Side-chain swaps in a minibinder for a NIPSNAP protein

The target is a NIPSNAP protein from Mycobacteriales.

Target sequence: MLGERAAVGPGRPGTVSRWAGTARRDRRGRAYRRWMDDVKVYVIDTVVTKPGRGKDFVDAYLRDYAPGARERGMVLERVVVSPPMWLTGESNTVTATWALDGAAGWWAMTWRGRGDEAVRRWWADAAKFVVERTRSTAAAVADIERLADV

Starting binder sequence: MEEKFKKFKEEVLEALPEEQREILKKALEEVLEIAEQVIKNGKATVDGRELTEEQTKVLENMIVKDLLKAKNPKQFLKTSTLIQMFLEQELGY

Backbone model:
């Protein structure tokens, strides 16, 4: 019942009603924020580039995609290229790993991206370099059971 | 189903800071709309993109086995978040 839940409560000192209401709202809000904030979430882009276009894709990704991704709260942890050389006549596979500050950070990033026409335009324009791309959402193995624990 | 989960959504939103509520409200409403599409039609469209048959199969499993079985607002929030993470994975925003 919403009536048991106070907004940022009045600062009435020492009453059981104030403590009980504040403590319950604070614990519930803290519990949701703890789950939302405590588990790092990764977003992993894996891109198979067109033959000979590996470097072109990576250059464009870092120049044109990454700044916007950072503004949405993503932290770029690594970008790797396989094989570890720019191929002239073959595809490279590029893997970029981004981190987000908990599920709350992930939600904020996701909804900002869905409303951002520049993000859609970037991936549409990047198609000239790309054979196939996938995106994975992941967490560290150690965190998986904590995410599932309800 | 609709009334129980609407209450869960409202309770989750009230527990969070005001500045986070609008984003979460939209995302949680989307999960419920997608769940309804999948249950009623066996398919769903997200952000103008129709999910493939394989994507819909995975999503239906998450809805039926996890989302619909949520018994409290915390479970609802967690399962809704996992569904959205799946969608981000499949749609690549």
């Amino acid at each position: 019942m919403l009536g048991e839940r106070a907004a940022v409560g009045p600062g009435r000192p020492g009453t059981v009603s104030r403590w009980a209401g504040t403590a319950r709202r604070d614990r519930r809000g803290r519990a949701y924020r703890r789950w939302m904030d405590d588990v790092k979430v990764y977003v992993i882009d894996t891109v198979v580039t067109k033959p000979g276009r590996g470097k072109d894709f990576v250059d464009a990704y870092l120049r044109d995609y990454a700044p916007g991704a950072r503004e949405r709260g993503m932290v770029l942890e690594r970008v790797v290229v396989s094989p570890p050389m720019w191929l002239t006549g073959e595809s490279n596979t590029v893997t970029a790993t981004w981190a987000l500050d908990g599920a709350a950070g992930w939600w904020a990033m996701t909804w900002r991206g869905r409303g951002d026409e520049a993000v859609r335009r970037w991936w549409a324009d990047a198609a000239k370099f790309v054979v196939e791309r996938t995106r994975s959402t992941a967490a560290a193995v150690a965190d998986i059971e904590r995410l599932a624990d309800v | 189903m609709e009334e129980k989960f609407k209450k869960f959504k409202e309770e989750v939103l009230e527990a969070l800071p005001e500045e986070q509520r609008e984003i979460l409200k939209k995302a949680l409403e989307e999960v419920l709309e997608i769940a309804e599409q999948v249950i009623k039609n066996g398919k769903a469209t997200v952000d103008g993109r129709e999910l493939t048959e394989e994507q819909t199969k995975v999503l239906e499993n998450m809805i039926v086995k996890d989302l619909l079985k949520a018994k409290n607002p915390k479970q609802f929030l967690k399962t809704s978040t996992l569904i959205q993470m799946f969608l981000e994975q499949e749609l690549g925003y």

Every structure and binding outcome described here is a computed prediction, not a measurement.

What happens with the binder swaps Pro73→Thr/Met85→Arg/Gly92→Ala? Met85 rests on target Val41, Trp106 and Thr137, while the other two only graze the target.

Prediction: The mutant is expected to be harmful, and its placement is too uncertain to read contacts from. A charge may suit Met85's largely nonpolar patch poorly, but no swap can be singled out.

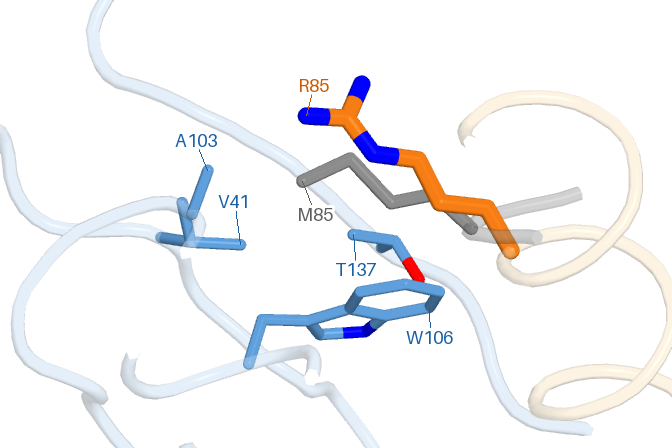
Met85→Arg beside target Val41, Trp106 and Thr137, with the old side chain gray, the new one orange and target residues blue. In every panel, a dashed line is a polar contact in that particular model; a bond that most other predictions lack is treated as absent in the text.

How about Ala15→Asp/Gln75→Tyr/Tyr93→Gln? Ala15 touches target Arg28 and Tyr32, Gln75 skims target Val150, and Tyr93 contacts target Arg114 and Arg135.

Prediction: Computed affinity is about the same. Asp15 makes only faint contact, Tyr75 settles on target Val150, and Gln93 finds new hydrogen bonds, so gains may offset losses.

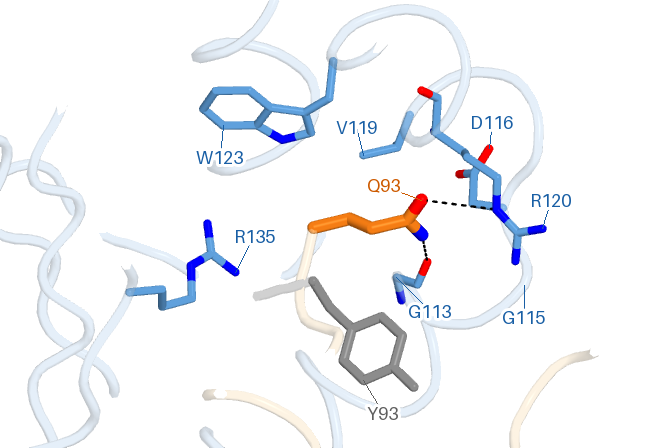
Tyr93→Gln near target Gly113, Val119, Arg120 and Trp123.

What does Lys74→Leu/Val at position 87, that is, Lys74→Leu/Leu87→Val, do in the binder's fourth helix? The old residues just brush target Tyr32 and Arg114, respectively.

Prediction: The pair is predicted to be helpful, and this mutant becomes the parent sequence, the base for further swaps. Leu74 lies against target Tyr32 and Val150, with a backbone hydrogen bond to that tyrosine. Val87 stays peripheral, so nonpolar packing at 74 is the likelier cause, though it is not isolated.

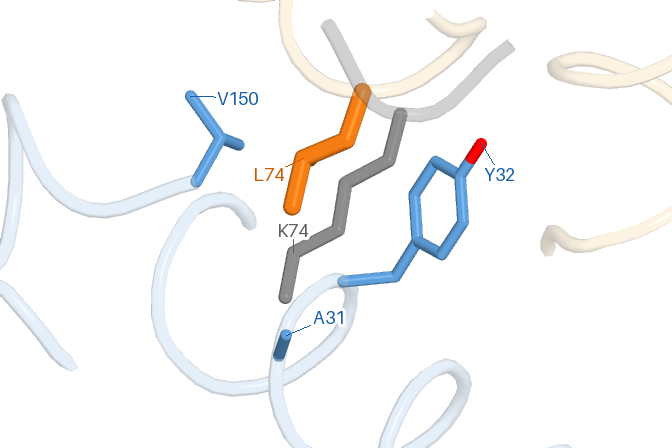
Lys74→Leu with target Ala31, Tyr32 and Val150.

How do two aromatic rings, Leu16→Phe/Gln89→Tyr, fare? Leu16, in a binder loop, contacts target Tyr32 and Met36, and Gln89 meets target Arg135 and Ser136.

Prediction: Modelled affinity is lower. Both rings keep those partners and Phe16 adds target Arg33, but binder Leu24 leaves target Trp107. The bulk may displace neighboring contacts.

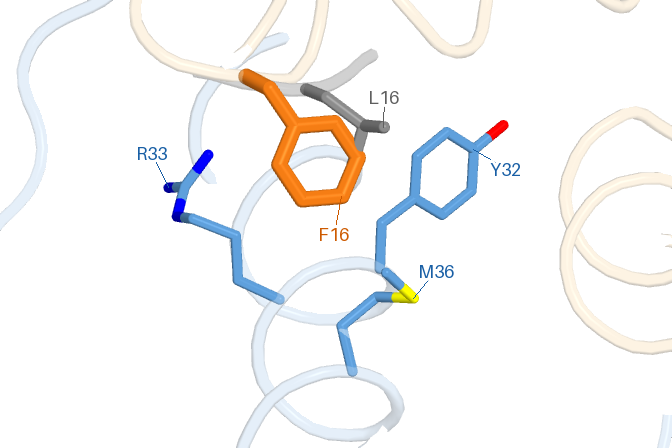
Leu16→Phe with target Tyr32, Arg33 and Met36.

What follows from Leu77→Ala, which shortens a side chain lying on target Tyr32, Trp35 and Met36?

Prediction: This swap is predicted to be harmful. Ala77 retains only Tyr32, suggesting that reaching the nonpolar Trp35 and Met36 matters.

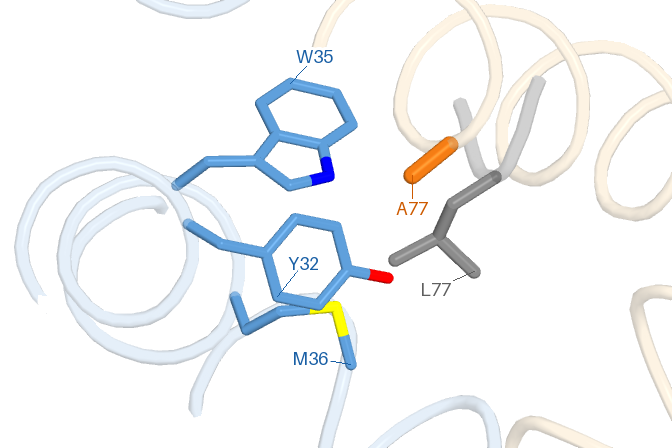
Leu77→Ala with target Tyr32, Trp35 and Met36.

And Met85→Trp, where the methionine sits against target Trp106 and Thr137?

Prediction: Expected affinity falls. Trp85 gains no partners, and binder Gln89 loses target Arg135. A rigid ring probably fits here less well than a flexible chain.

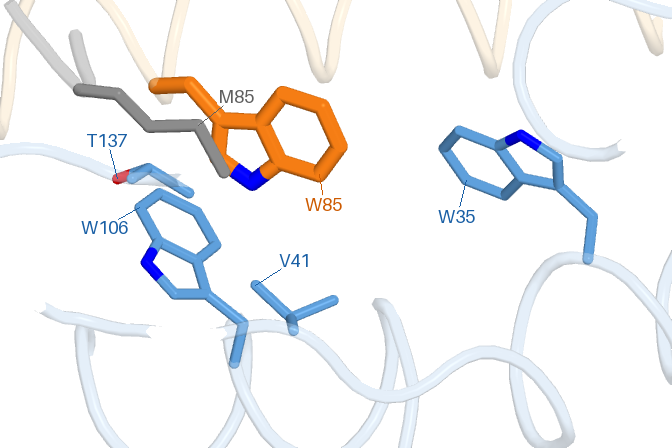
Met85→Trp with target Val41, Trp106 and Thr137.

What about Gln20→Asp/Val87→Ile? Gln20 hydrogen-bonds to target Asp37, while Val87 hardly reaches target Arg114.

Prediction: Together they are predicted to be harmful. Asp20 trades the hydrogen bond for a salt bridge to target Arg33, Ile87 remains marginal, and two backbone hydrogen bonds elsewhere give way. An acid near Asp37 may be unwelcome.

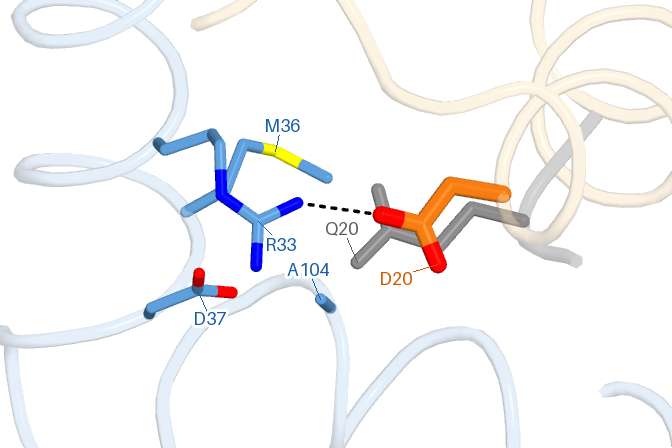
Gln20→Asp with target Arg33 and Asp37.

Does Val12→Phe matter, at a first-helix position touching target Tyr32?

Prediction: The mutant has lower predicted affinity. Phe12 still touches Tyr32, but binder Ala15 loses its packing there and Leu74 its backbone hydrogen bond, perhaps through crowding.

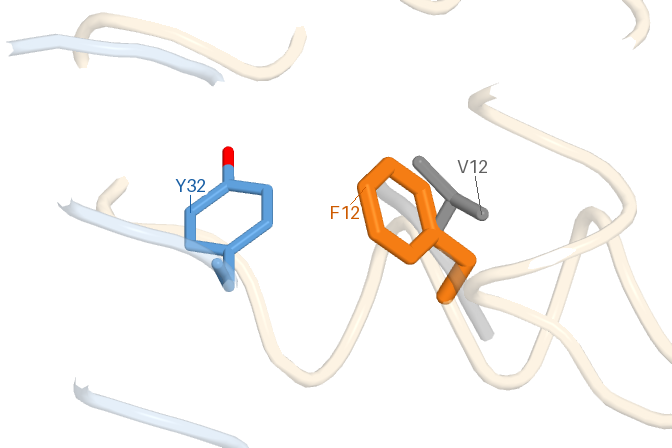
Val12→Phe beside target Tyr32.

What comes of Gln20→Gly/Leu74→Ile? Gln20 bonds to target Asp37, and Leu74 contacts target Tyr32 and Val150.

Prediction: Computed affinity drops. Gly20 has no lasting contact, while Ile74 adds target Arg28 but gives up the backbone bond to Tyr32. Either lost hydrogen bond could be responsible.

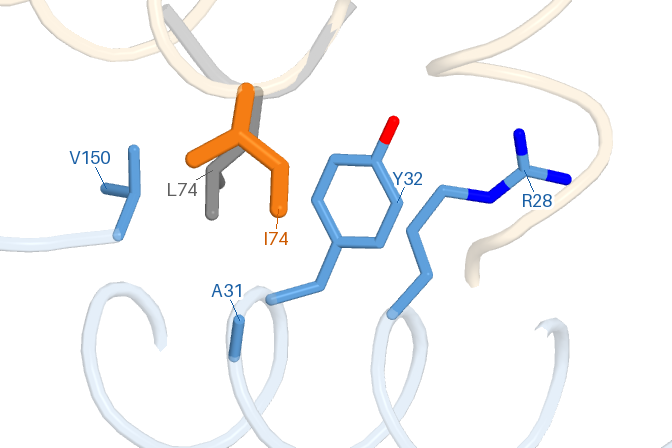
Leu74→Ile with target Arg28, Tyr32 and Val150.

How does Gln20→Phe/Val46→Asp compare? It replaces the partner of target Asp37 and a loop valine that grazes target Arg114.

Prediction: These swaps are predicted to be harmless, and the parent sequence stays. Phe20 leans on target Ala104, possibly making up for the hydrogen bond, while Asp46 finds no stable partner.

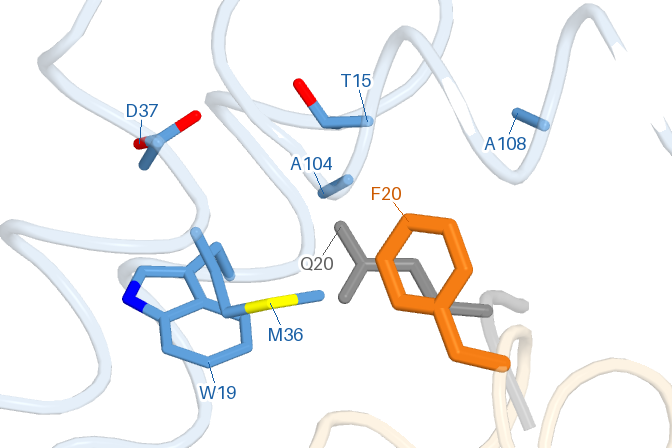
Gln20→Phe with target Met36, Asp37 and Ala104.

What is the effect of Glu88→Asp/Gln89→Glu? Glu88 touches target Trp106 and Thr110 and forms a salt bridge with target Arg114. Gln89 lies along target Arg135 and Ser136.

Prediction: Modelled affinity is higher, and both swaps enter the parent sequence. Asp88 hydrogen-bonds to Thr110 and moves its salt bridge to Arg135. Glu89 adds hydrogen bonds to the backbone and side chain of target Thr137. Acids plausibly suit this arginine-bearing strand, though their separate contributions are unknown.

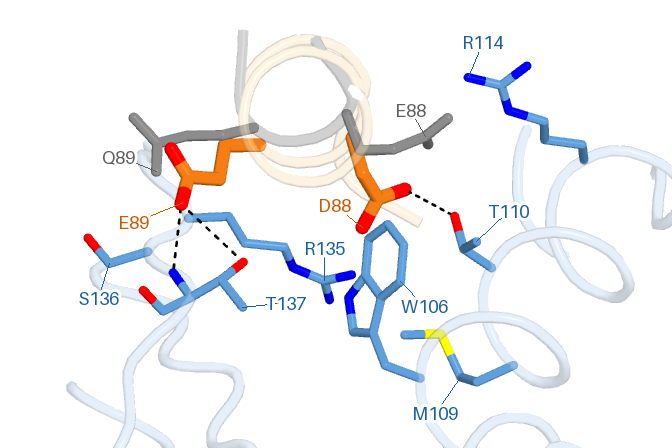
Glu88→Asp/Gln89→Glu with target Thr110, Arg114, Arg135 and Thr137.

What about Ala15→Phe, at a first-helix alanine that now rests only on target Tyr32?

Prediction: The swap is predicted to be helpful and is carried forward. Phe15 spans target Arg25, Gly29 and Tyr32, with a backbone hydrogen bond to target Arg33. Binder Glu11 and Glu14 also engage Tyr32 and Arg25, respectively. Glycine has no side chain, so Gly29 probably leaves room on the target helix for a ring.

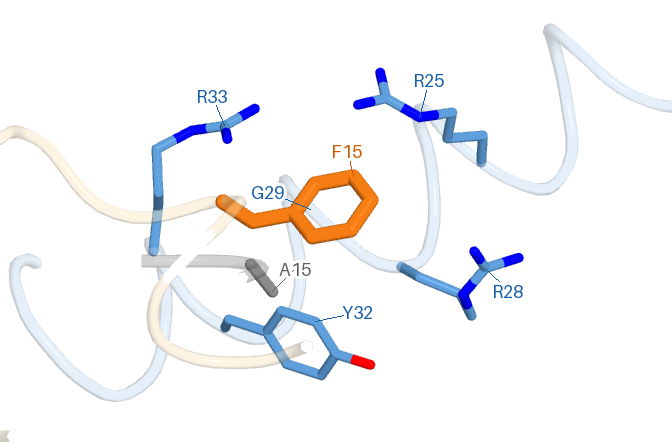
Ala15→Phe with target Arg25, Gly29, Tyr32 and Arg33.

Where does Lys26→Pro/Leu82→Ala/Asp88→Met lead? Lys26 touches target Trp111, Leu82 has no regular target partner, and Asp88 now bonds to target Thr110 and Arg114.

Prediction: Expected affinity rises, making this the parent sequence. Pro26 keeps Trp111, and Ala82 stays out of contact. Met88 lies across target Trp106, Thr110 and Arg114, while binder Asp47 takes over the Arg114 salt bridge. Nonpolar packing at 88 may pay off when another acid meets the arginine, but the swaps share the credit.

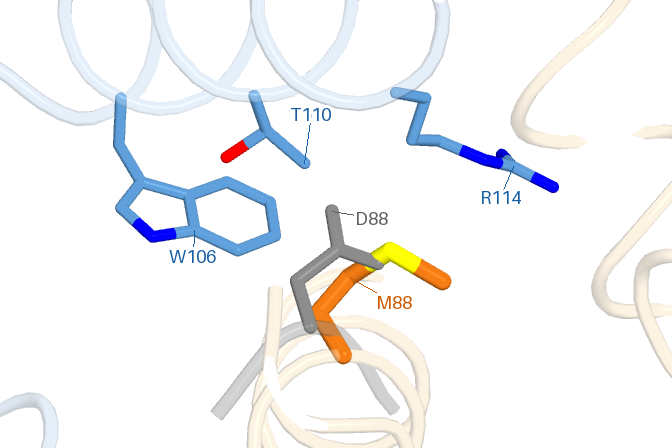
Asp88→Met with target Trp106, Thr110 and Arg114.

Does the branching change in Leu77→Ile make a difference? The leucine currently contacts target Trp35 and Met36.

Prediction: It is expected to be harmless, but is not kept. Ile77 loses Met36 yet holds Trp35, which alanine did not, so the tryptophan may be the more important partner.

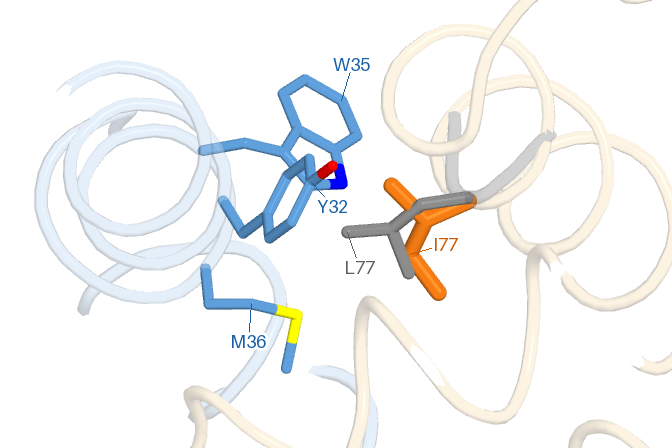
Leu77→Ile with target Tyr32, Trp35 and Met36.

How does Glu11→Lys/Ala27→Leu play out? Glu11 pairs with target Arg28 and hydrogen-bonds to target Tyr32, while Ala27 sits against target Trp107 and Trp111.

Prediction: Affinity is predicted to be lower. Lys11 disengages, Leu27 keeps both tryptophans, and binder Leu74 loses target Ala31 and Trp35. Repulsion from Arg28 or crowding at 27 could explain it.

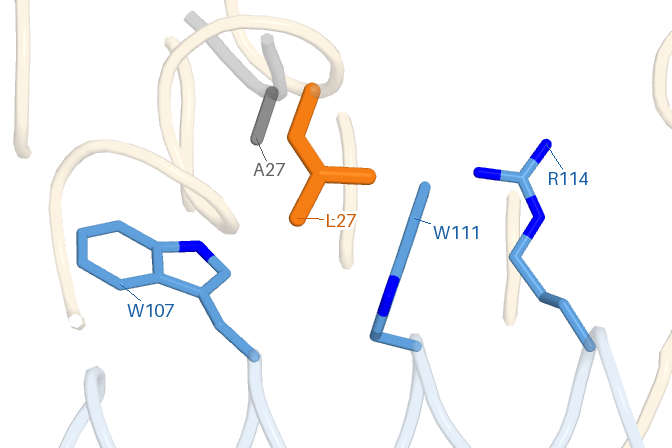
Ala27→Leu with target Trp107, Trp111 and Arg114.

What happens with Gln20→Lys/Ile23→Phe/Thr81→Met? Gln20 contacts target Met36, Asp37 and Ala104, and Ile23 meets target Trp107, Ala108 and Trp111. Thr81 touches target Trp35 and hydrogen-bonds to Trp107.

Prediction: The combination is predicted to be very harmful. Lys20 forms a salt bridge with Asp37, and Phe23 and Met81 reach more target residues, but the threonine's hydrogen bond disappears. The contacts alone do not explain so large a drop, though overpacking around Trp107 might.

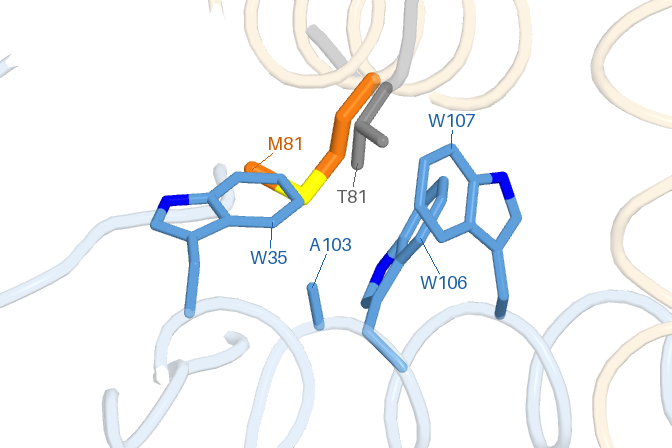
Thr81→Met with target Trp35, Ala103, Trp106 and Trp107.

What of Glu14→Ile, where the glutamate forms a salt bridge with target Arg25?

Prediction: Computed affinity is essentially unchanged, and the parent sequence stands. Ile14 makes no lasting contact, suggesting that the bridge contributes little.

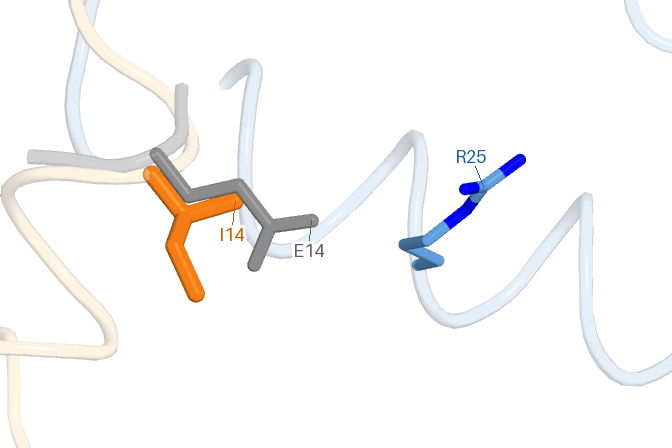
Glu14→Ile beside target Arg25.

The best design overall carries Ala15→Phe/Lys26→Pro/Lys74→Leu/Leu82→Ala/Leu87→Val/Glu88→Met/Gln89→Glu. Its predicted binding is far better than the starting binder's, and its interface is modelled with confidence.

Final binder sequence: MEEKFKKFKEEVLEFLPEEQREILKPALEEVLEIAEQVIKNGKATVDGRELTEEQTKVLENMIVKDLLKAKNPLQFLKTSTAIQMFVMEELGY

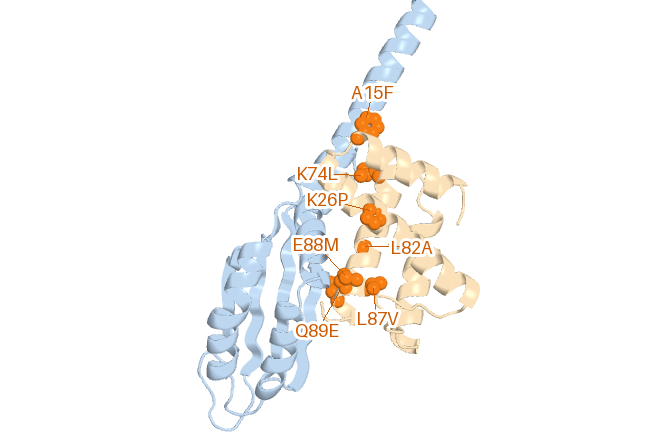
The final complex, with the target pale blue, the binder pale orange and side chains that differ from the start as orange spheres.

Against this target, the predictions favor well-sized nonpolar side chains over its aromatic residues. On the binder's fourth helix, that means Leu74 and leucine or isoleucine at 77 against target Trp35, and flexible methionines at 85 and 88 against target Trp106. Binder Phe15 covers target Gly29 and Tyr32, while binder Ile23, Ala27 and the hydrogen-bonding Thr81 surround target Trp107.

Around this core, the favored design offers polar partners: binder Glu11 for target Arg28, Gln20 for target Asp37, Asp47 for target Arg114 and Glu89 for target Thr137. The predictions argue against alanine at binder position 77 and large rings at 12 or 85. With less certainty, since these swaps come in groups, they also disfavor positive charge at 11 or 85 and extra bulk at 23, 27 or 81.